Student: The starting design is a 72-residue minibinder: LKRLARRLLRRVIRLGRKIPKKAKAVVASAIYIYYEYIGPLEEEEEESEYAGYYEFAIRFLEESIDIIKALA

Its target is a DUF35 domain-containing protein from Comamonadaceae, or possibly one domain of it: MATQTIQTDLYKLYPSPRNAYRDVFEHQVFVPHPYAIIDLDVMELAGKTTLFGACRLSDMKMGQVVSFELAQDQARFERLFSPD

Structure prediction before any mutation:
């Protein structure tokens, strides 16, 4: 079964083989390579999330996009990802 | 395409060993992406069915090599 990419205004998204849920939620964070994505299940997020491989269309930078159903989950992710 | 991706991953690891502290995140990310997108695929699997996985993984691994070279 072919895996369909999803193109938005900002990113080309590549659904992960492990992620059965393909919704692109409103609150998005781009994580540029070389950052390893932390397992979202262990972050105790309140809502749904979807993780995609991604290419940022503005500069073709490779990375990943995490989309969050809830803005509070995006904020929690960004706090934990940022060292400060 | 799986053989190409595997060759690229080996090159990322080999180059990363020369600067292991600086390259740790790049190498870890490259290994993660390879096994997430390519690892379960058989070498004889239809490339057209999995074209998106190969596209992402190959470009990600090529960028990994570029990043390590820039850090060296």
């Amino acid at each position: 079964m072919a895996t369909q990419t999803i193109q938005t205004d900002l990113y080309k998204l590549y659904p992960s083989p492990r992620n059965a849920y393909r919704d692109v939620f409103e609150h998005q964070v781009f994580v540029p390579h070389p950052y390893a994505i932390i397992d979202l299940d262990v972050m105790e997020l309140a809502g749904k999330t979807t993780l995609f491989g991604a290419c940022r269309l503005s500069d073709m930078k490779m990375g990943q996009v995490v989309s969050f159903e809830l803005a509070q989950d995006q904020a929690r992710f960004e706090r934990l990802f940022s060292p400060d | 395409l799986k053989r190409l991706a595997r060759r690229l991953l080996r090159r990322v690891i080999r180059l990363g060993r020369k600067i292991p502290k600086k390259a740790k995140a790049v190498v870890a990310s490259a290994i993660y992406i390879y096994y997430e997108y390519i690892g379960p695929l058989e070498e004889e699997e239809e490339e057209s069915e999995y074209a998106g996985y190969y596209e992402f993984a190959i470009r990600f691994l090529e960028e990994s090599i570029d990043i390590i070279k820039a850090l060296a």

How does the binder sit?

Tutor: The structures and every effect on binding are computed predictions, not measurements. The binder uses its second and third helices. On helix 2, Ser29 hydrogen-bonds to the target's loop backbone at Pro34 and Tyr35, Glu36 forms a salt bridge with target Arg18, and Tyr37 bonds to strand backbone. On helix 3, Phe56 lies against target Tyr14, Gly53, Ala54 and Met62. Glu55 and Glu63 flank it, pairing with target Lys12 and Lys61.

Student: Do the binder mutations Ser29Met, Phe60Met and Ser64Gln help or hurt?

Tutor: They are predicted to hurt. Met29 rests against target His33, Ala36 and Ile37 but cannot make serine's hydrogen bonds. On helix 3, Met60 and Gln64 both keep contact with target His33. Losing the hydroxyl or the aromatic ring may be the cost.

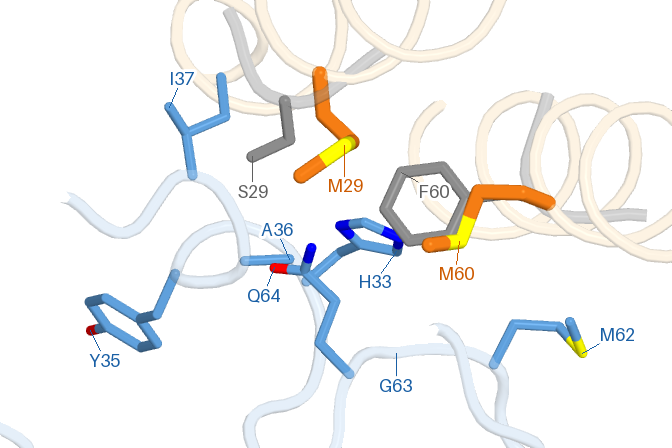
Ser29Met and Phe60Met, with old side chains in gray, new ones in orange, and target residues including His33, Ala36 and Met62 in blue. The close-ups each come from a single predicted structure, whose polar contacts are dashed; only those that persist from model to model count as bonds in the text.

Student: Say whether Arg10Ile, Ile19His and Glu49Lys raise binding.

Tutor: They don't; predicted binding is flat. Position 10 in helix 1 and position 19 in a loop have no lasting target contact before or after. Lys49 gives up glutamate's contacts with target Met1 and Thr3, suggesting that these contribute little.

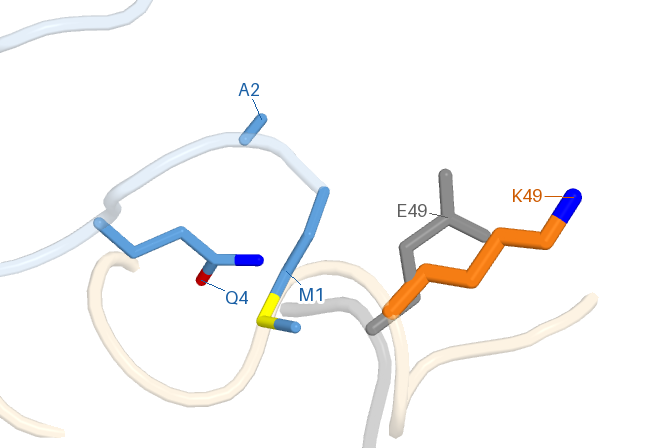
Glu49Lys with target Met1, Ala2 and Gln4.

Student: Is binding gained or reduced with Val26Thr, Glu36Asp and Phe56Trp?

Tutor: Reduced, in the prediction. Thr26 only grazes target Pro34, and the shorter Asp36 keeps its bond to target Ser16 but loses the Arg18 salt bridge. Trp56 occupies phenylalanine's patch, while neighboring Glu55 loses target Lys12 and Tyr14. Either broken salt bridge could matter.

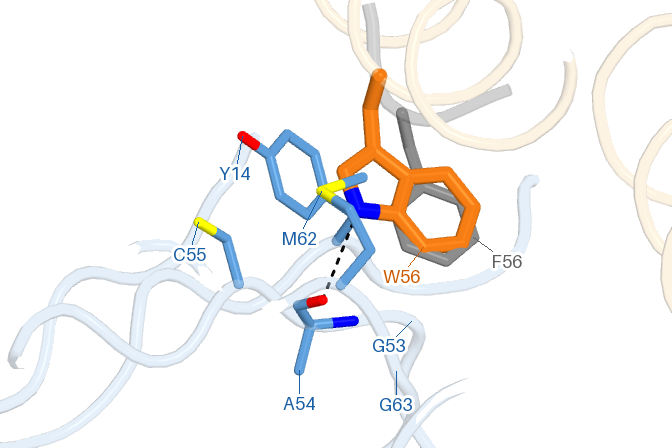
Phe56Trp with target Tyr14, Gly53, Ala54 and Met62.

Student: What would you expect Glu36Ser, Glu55Leu and Ser64Leu to do to binding?

Tutor: Probably weaken it greatly. The binder can no longer be placed reliably, so its new contacts are unknown. The mutations remove the charges that paired with target Arg18 and Lys12 and the hydroxyl that bonded to target His33, plausibly too much polar anchoring to lose together.

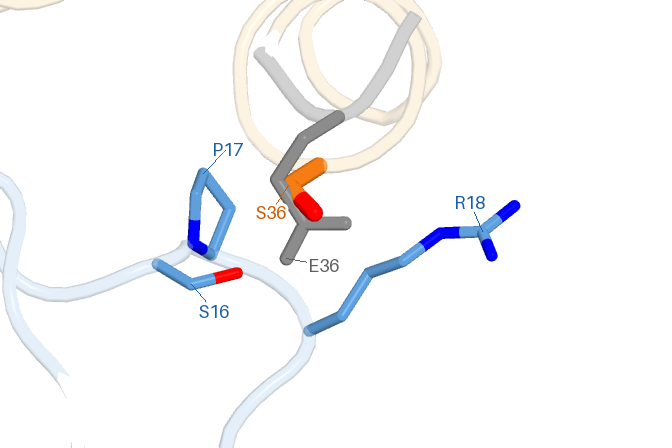
Glu36Ser with target Ser16, Pro17 and Arg18.

Student: Do Ala25Met, Gly52Phe and Ser64Ala help or hurt?

Tutor: Neither, as modelled. Met25 touches target Pro34 as alanine did, and Phe52 on helix 3 adds packing against target Thr3, Gln4, Thr5 and Tyr14. Ala64 loses its hydrogen bond to target His33, which binder Ser29 and Glu63 now engage. Gains and losses may cancel.

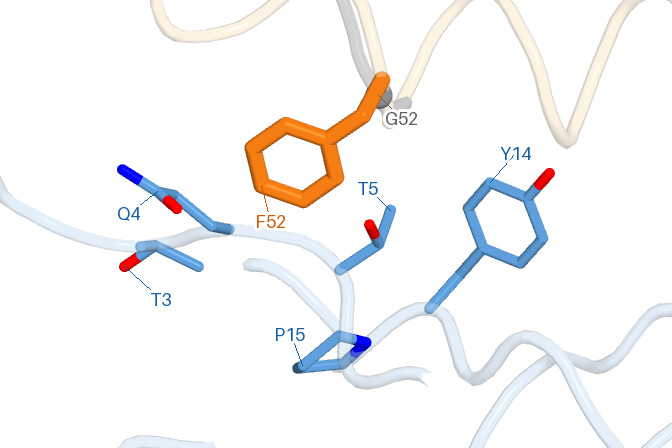
Gly52Phe with target Thr3, Gln4, Thr5 and Tyr14.

Student: Say whether Glu49Ile, Phe56Ala and Glu63Val raise binding.

Tutor: They don't; they lower predicted binding sharply, leaving no trustworthy arrangement. Alanine cannot cover the target's strands as Phe56 did, and valine cannot pair with target Lys61. Those are likelier causes than position 49, which has already tolerated losing its contacts.

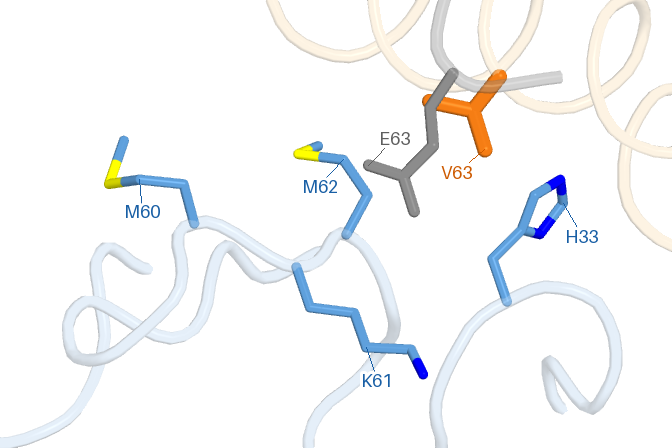
Glu63Val with target His33, Lys61 and Met62.

Student: Is binding gained or reduced with Ala25Val, Ser29Val and Arg59Met?

Tutor: Neither; the prediction is about unchanged. Val25 only brushes the target's loop, while Val29 trades hydrogen bonds for packing against target His33 and Ala36. Met59 lies on target Met62 as arginine did. Serine's hydroxyl thus seems dispensable, at least when its replacement is small.

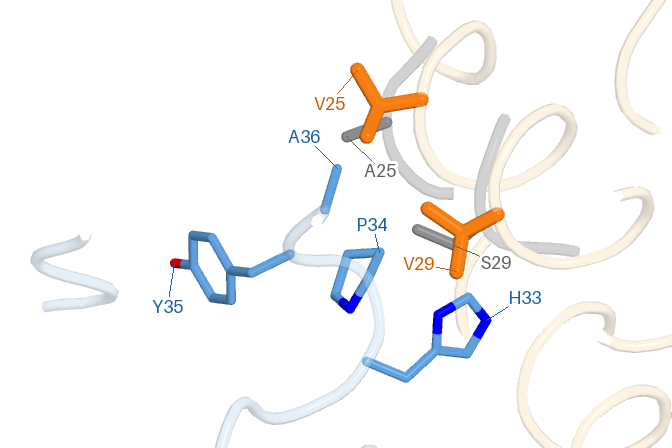
Ser29Val and Ala25Val with target His33, Pro34, Tyr35 and Ala36.

Student: What should Glu49Asn, Glu55Leu and Glu63Tyr do to binding, if anything?

Tutor: They are expected to weaken it severely. The binder's placement becomes too uncertain to read contacts. Both helix 3 glutamates that paired with target Lys12 and Lys61 are now uncharged, which may explain the drop.

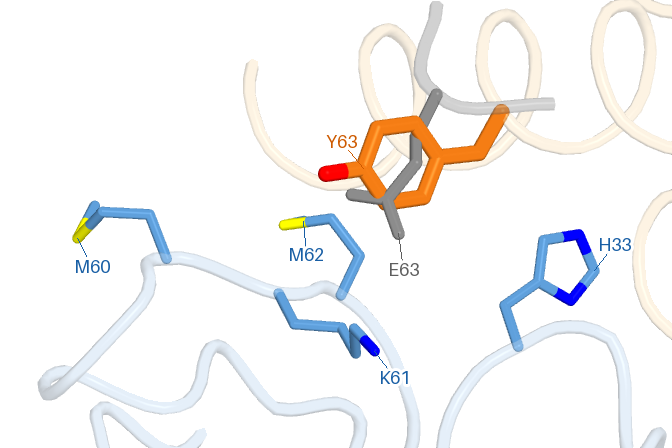
Glu63Tyr with target His33, Lys61 and Met62.

Student: Do Ser29Tyr, Glu55Val and Phe60Lys help or hurt?

Tutor: They hurt badly in the prediction, again with no dependable placement. Val55 cannot pair with target Lys12. Tyr29 may crowd the loop that serine bonded to, and Lys60 puts a charge where a ring lay against target His33 and Gly63. Their shares cannot be separated.

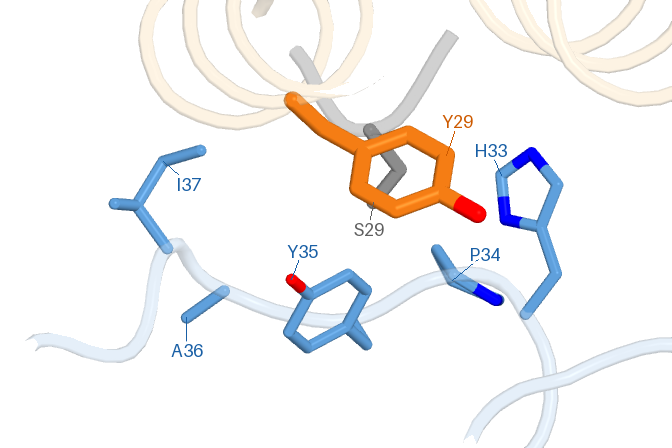
Ser29Tyr with the target loop from His33 to Ile37.

Student: Say whether Glu49Tyr, Phe56Tyr and Glu63Gln raise binding.

Tutor: They don't; computed binding is flat. Tyr49 meets target Ala2 and Thr3. Tyr56 preserves the ring's packing and adds a hydrogen bond to the backbone of target Gly63. Gln63 loses the salt bridge but still lies against target Lys61 and bonds to the Met62 backbone, so reach and polarity may count for more than charge there.

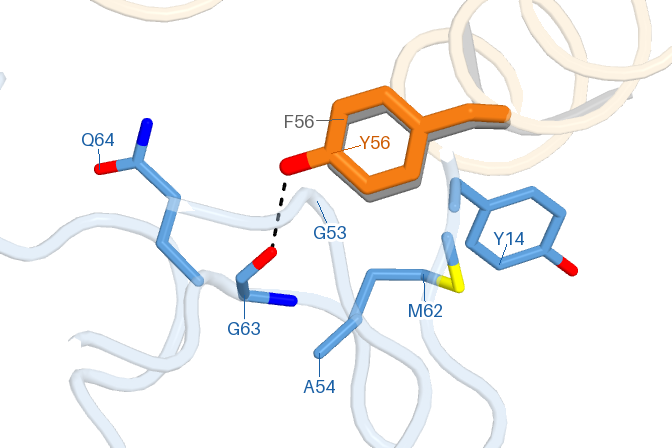
Phe56Tyr with target Tyr14, Ala54, Met62 and Gly63.

Student: Is binding gained or reduced with Gly52Asp, Phe56Tyr and Phe60Tyr?

Tutor: Neither, by the prediction, so the starting design remains the running best. Asp52 bonds to the backbone of target Thr5, Tyr56 again reaches target Gly63, and Tyr60 stays on target His33. Binder Glu36 loses its bond to target Ser16. New hydrogen bonds need not pay, since polar groups give up water to form them.

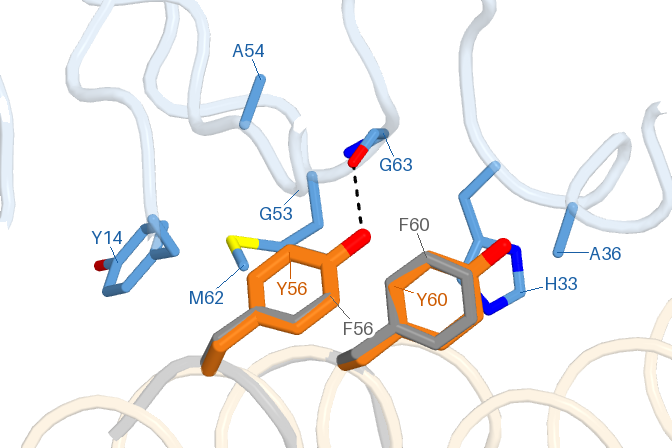
Phe56Tyr and Phe60Tyr with target Tyr14, His33, Met62 and Gly63.

Student: What would you expect from Glu45Pro, Glu49Tyr and Tyr53Glu?

Tutor: Stronger predicted binding; this becomes the running best. On helix 3, Glu53 replaces tyrosine's packing against target Thr3 with a hydrogen bond and stays against target Pro17. Tyr49 hardly meets the target, while binder Tyr35 and Pro40 gain contacts with target Arg18. Pro45 has no lasting contact but might stiffen its loop. No single mutation can take the credit.

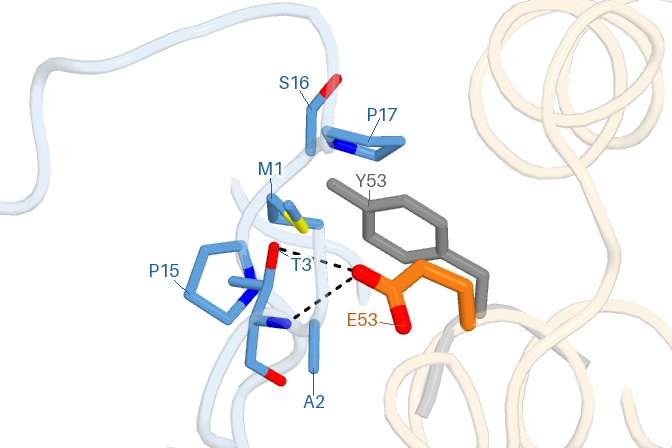
Tyr53Glu with target Thr3, Pro15 and Pro17.

Student: On that background, do Ala25Arg, Phe56Tyr and Ile67Met help or hurt?

Tutor: They are predicted to help, and all three carry forward. Ala25 has no stable contact in that background, whereas the longer Arg25 lies against target Pro34 and Tyr35. Met67 keeps target His33 and adds Pro34, and Tyr56 bonds to target Gly63. Earlier designs with Tyr56 were flat, so fuller coverage of the target's loop may be the difference.

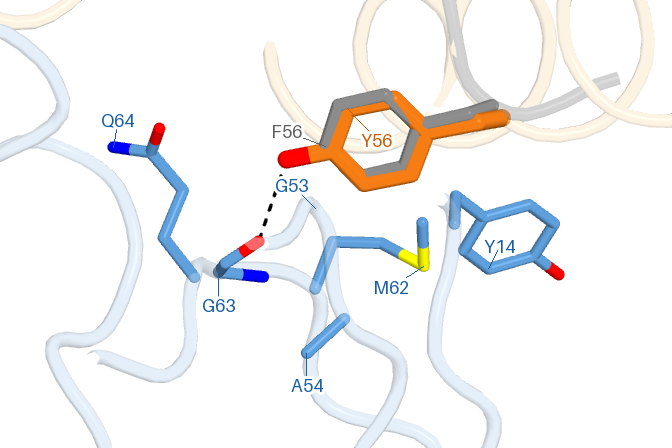
Phe56Tyr with target Tyr14, Gly53, Met62 and Gly63.

Student: Say whether Arg25Tyr, Ser29Phe and Phe60His raise binding.

Tutor: They don't; modelled binding falls steeply. Tyr25 loses arginine's hold on the loop. Phe29 touches target His33, Ala36 and Gln64 without serine's hydrogen bonds, and binder Tyr32 and Ile33 come off target Ala36. His60 stays on target His33. Bulk at position 29 may wedge helix 2 away from the loop.

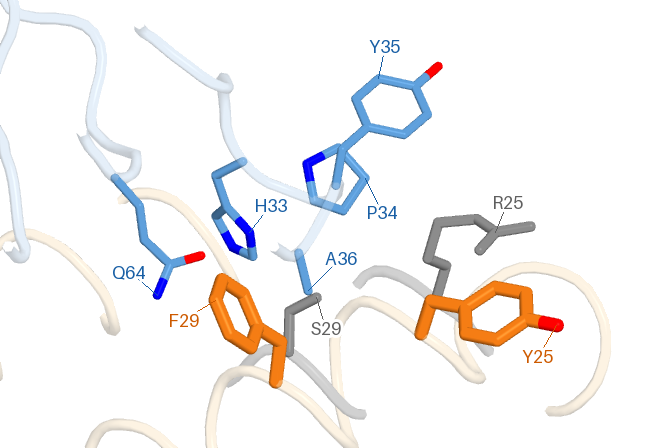
Ser29Phe and Arg25Tyr with target His33, Pro34, Tyr35 and Ala36.

Student: Is binding gained or reduced with Tyr49Trp, Gly52Ser and Glu63Asp?

Tutor: Reduced, as computed. Neither ring at position 49 holds the target, and Ser52 adds contacts with target Thr3 and Tyr14. Asp63 keeps the salt bridge to target Lys61 but loses glutamate's packing and its bond to the target's Met62 backbone. Charge alone appears insufficient there.

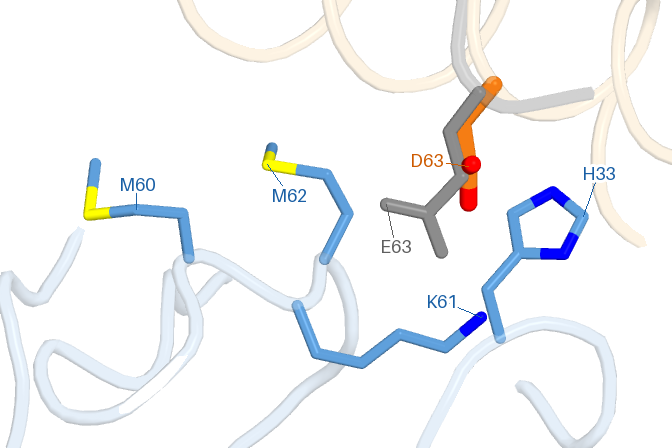
Glu63Asp with target His33, Lys61 and Met62.

Student: What would you expect Glu53Phe, Glu55Asp and Glu63Leu to do to binding?

Tutor: Probably weaken it a great deal. Phe53 still touches target Pro17, but the shorter Asp55 keeps only its hydrogen bond to target Tyr14. Leu63 rests against target His33 and Met62 with no polar bonds. Both target lysines lose their partners, a likely part of the cost.

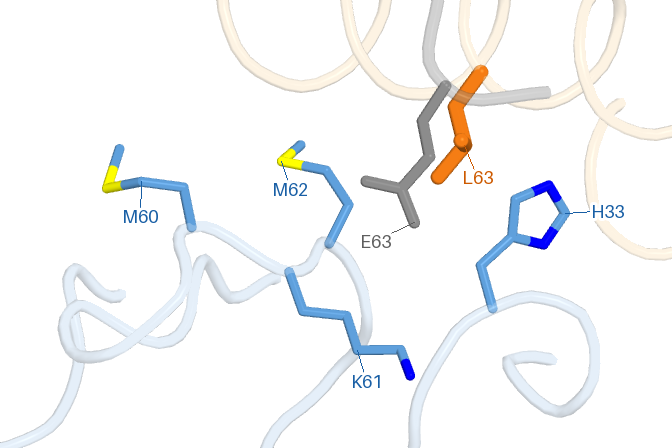
Glu63Leu with target His33, Lys61 and Met62.

Student: Do Ile19Phe, Lys22Arg and Tyr35Trp help or hurt?

Tutor: They help in the prediction, giving a new running best. The contacts don't explain why. Loop position 19 and helix 2 position 22 make no lasting target contact, and binder Trp35 keeps the same backbone hydrogen bond to target Arg18 that tyrosine made.

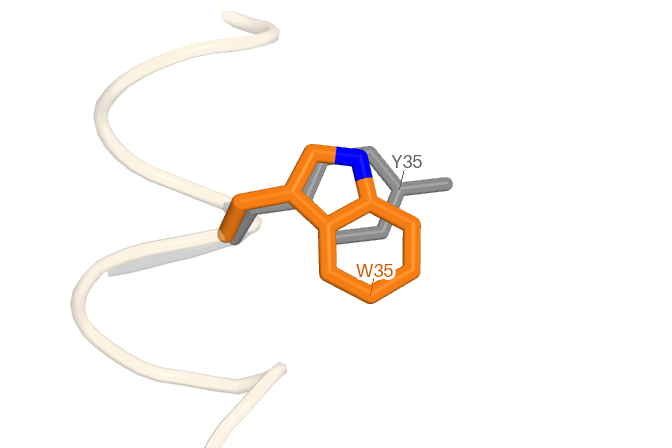
Tyr35Trp on the binder, with no target residue close enough to be drawn.

Student: Say whether Arg25Ala, Glu53Lys and Tyr56Phe raise binding.

Tutor: They don't; predicted binding is far lower. Ala25 loses target Tyr35, Lys53 loses target Thr3, and Phe56 cannot hydrogen-bond to target Gly63. Binder Trp35, Glu36 and Tyr37 also lose hydrogen bonds, suggesting that the two reversions and the charge reversal together unsettle helix 2.

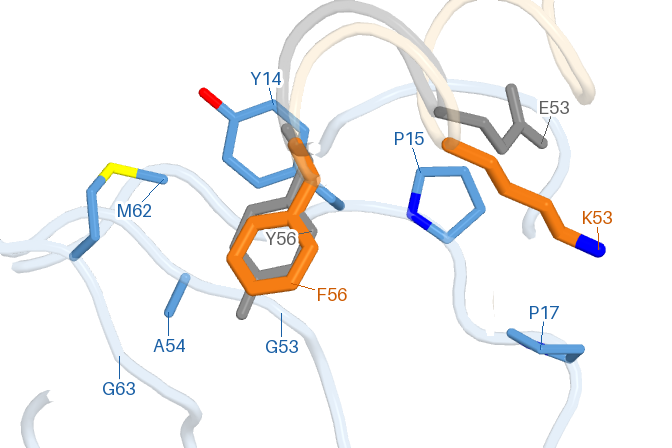
Tyr56Phe and Glu53Lys with target Tyr14, Pro17, Met62 and Gly63.

Student: Which design is best overall?

Tutor: The one carrying Ile19Phe, Lys22Arg, Ala25Arg, Tyr35Trp, Glu45Pro, Glu49Tyr, Tyr53Glu, Phe56Tyr and Ile67Met. It has a confidently modelled interface and is predicted to bind far better than the start.

Its sequence is: LKRLARRLLRRVIRLGRKFPKRAKRVVASAIYIYWEYIGPLEEEPEESYYAGEYEYAIRFLEESIDMIKALA

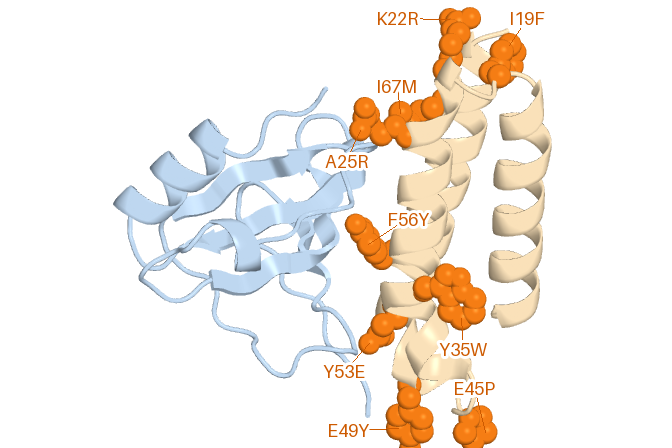
The whole final complex, with the target pale blue, the binder pale orange, and side chains that differ from the start as orange spheres.

Student: What does this target want from a binder?

Tutor: Mutations came in groups, so each preference is an inference. On binder helix 3, the predictions favor tyrosine or phenylalanine at 56 over the target's strands, and a similar ring at 60 against target His33. They favor Glu55, long enough to reach target Lys12, and a long polar residue at 63, glutamate or glutamine, to reach the target's Met62 backbone. Glu53 suits the spot by target Thr3 and Pro17.

On helix 2, they favor keeping Glu36 paired with target Arg18 and Tyr37 against the target's backbone. Around target Pro34, they favor a small residue at binder position 29, with long, flexible Arg25 and helix 3's Met67 covering the loop.

They argue against bulk at binder position 29, alanine at 56, lysine at 53, short or hydrophobic residues at 63, and especially replacing Glu55: every design that does so is predicted to bind far worse.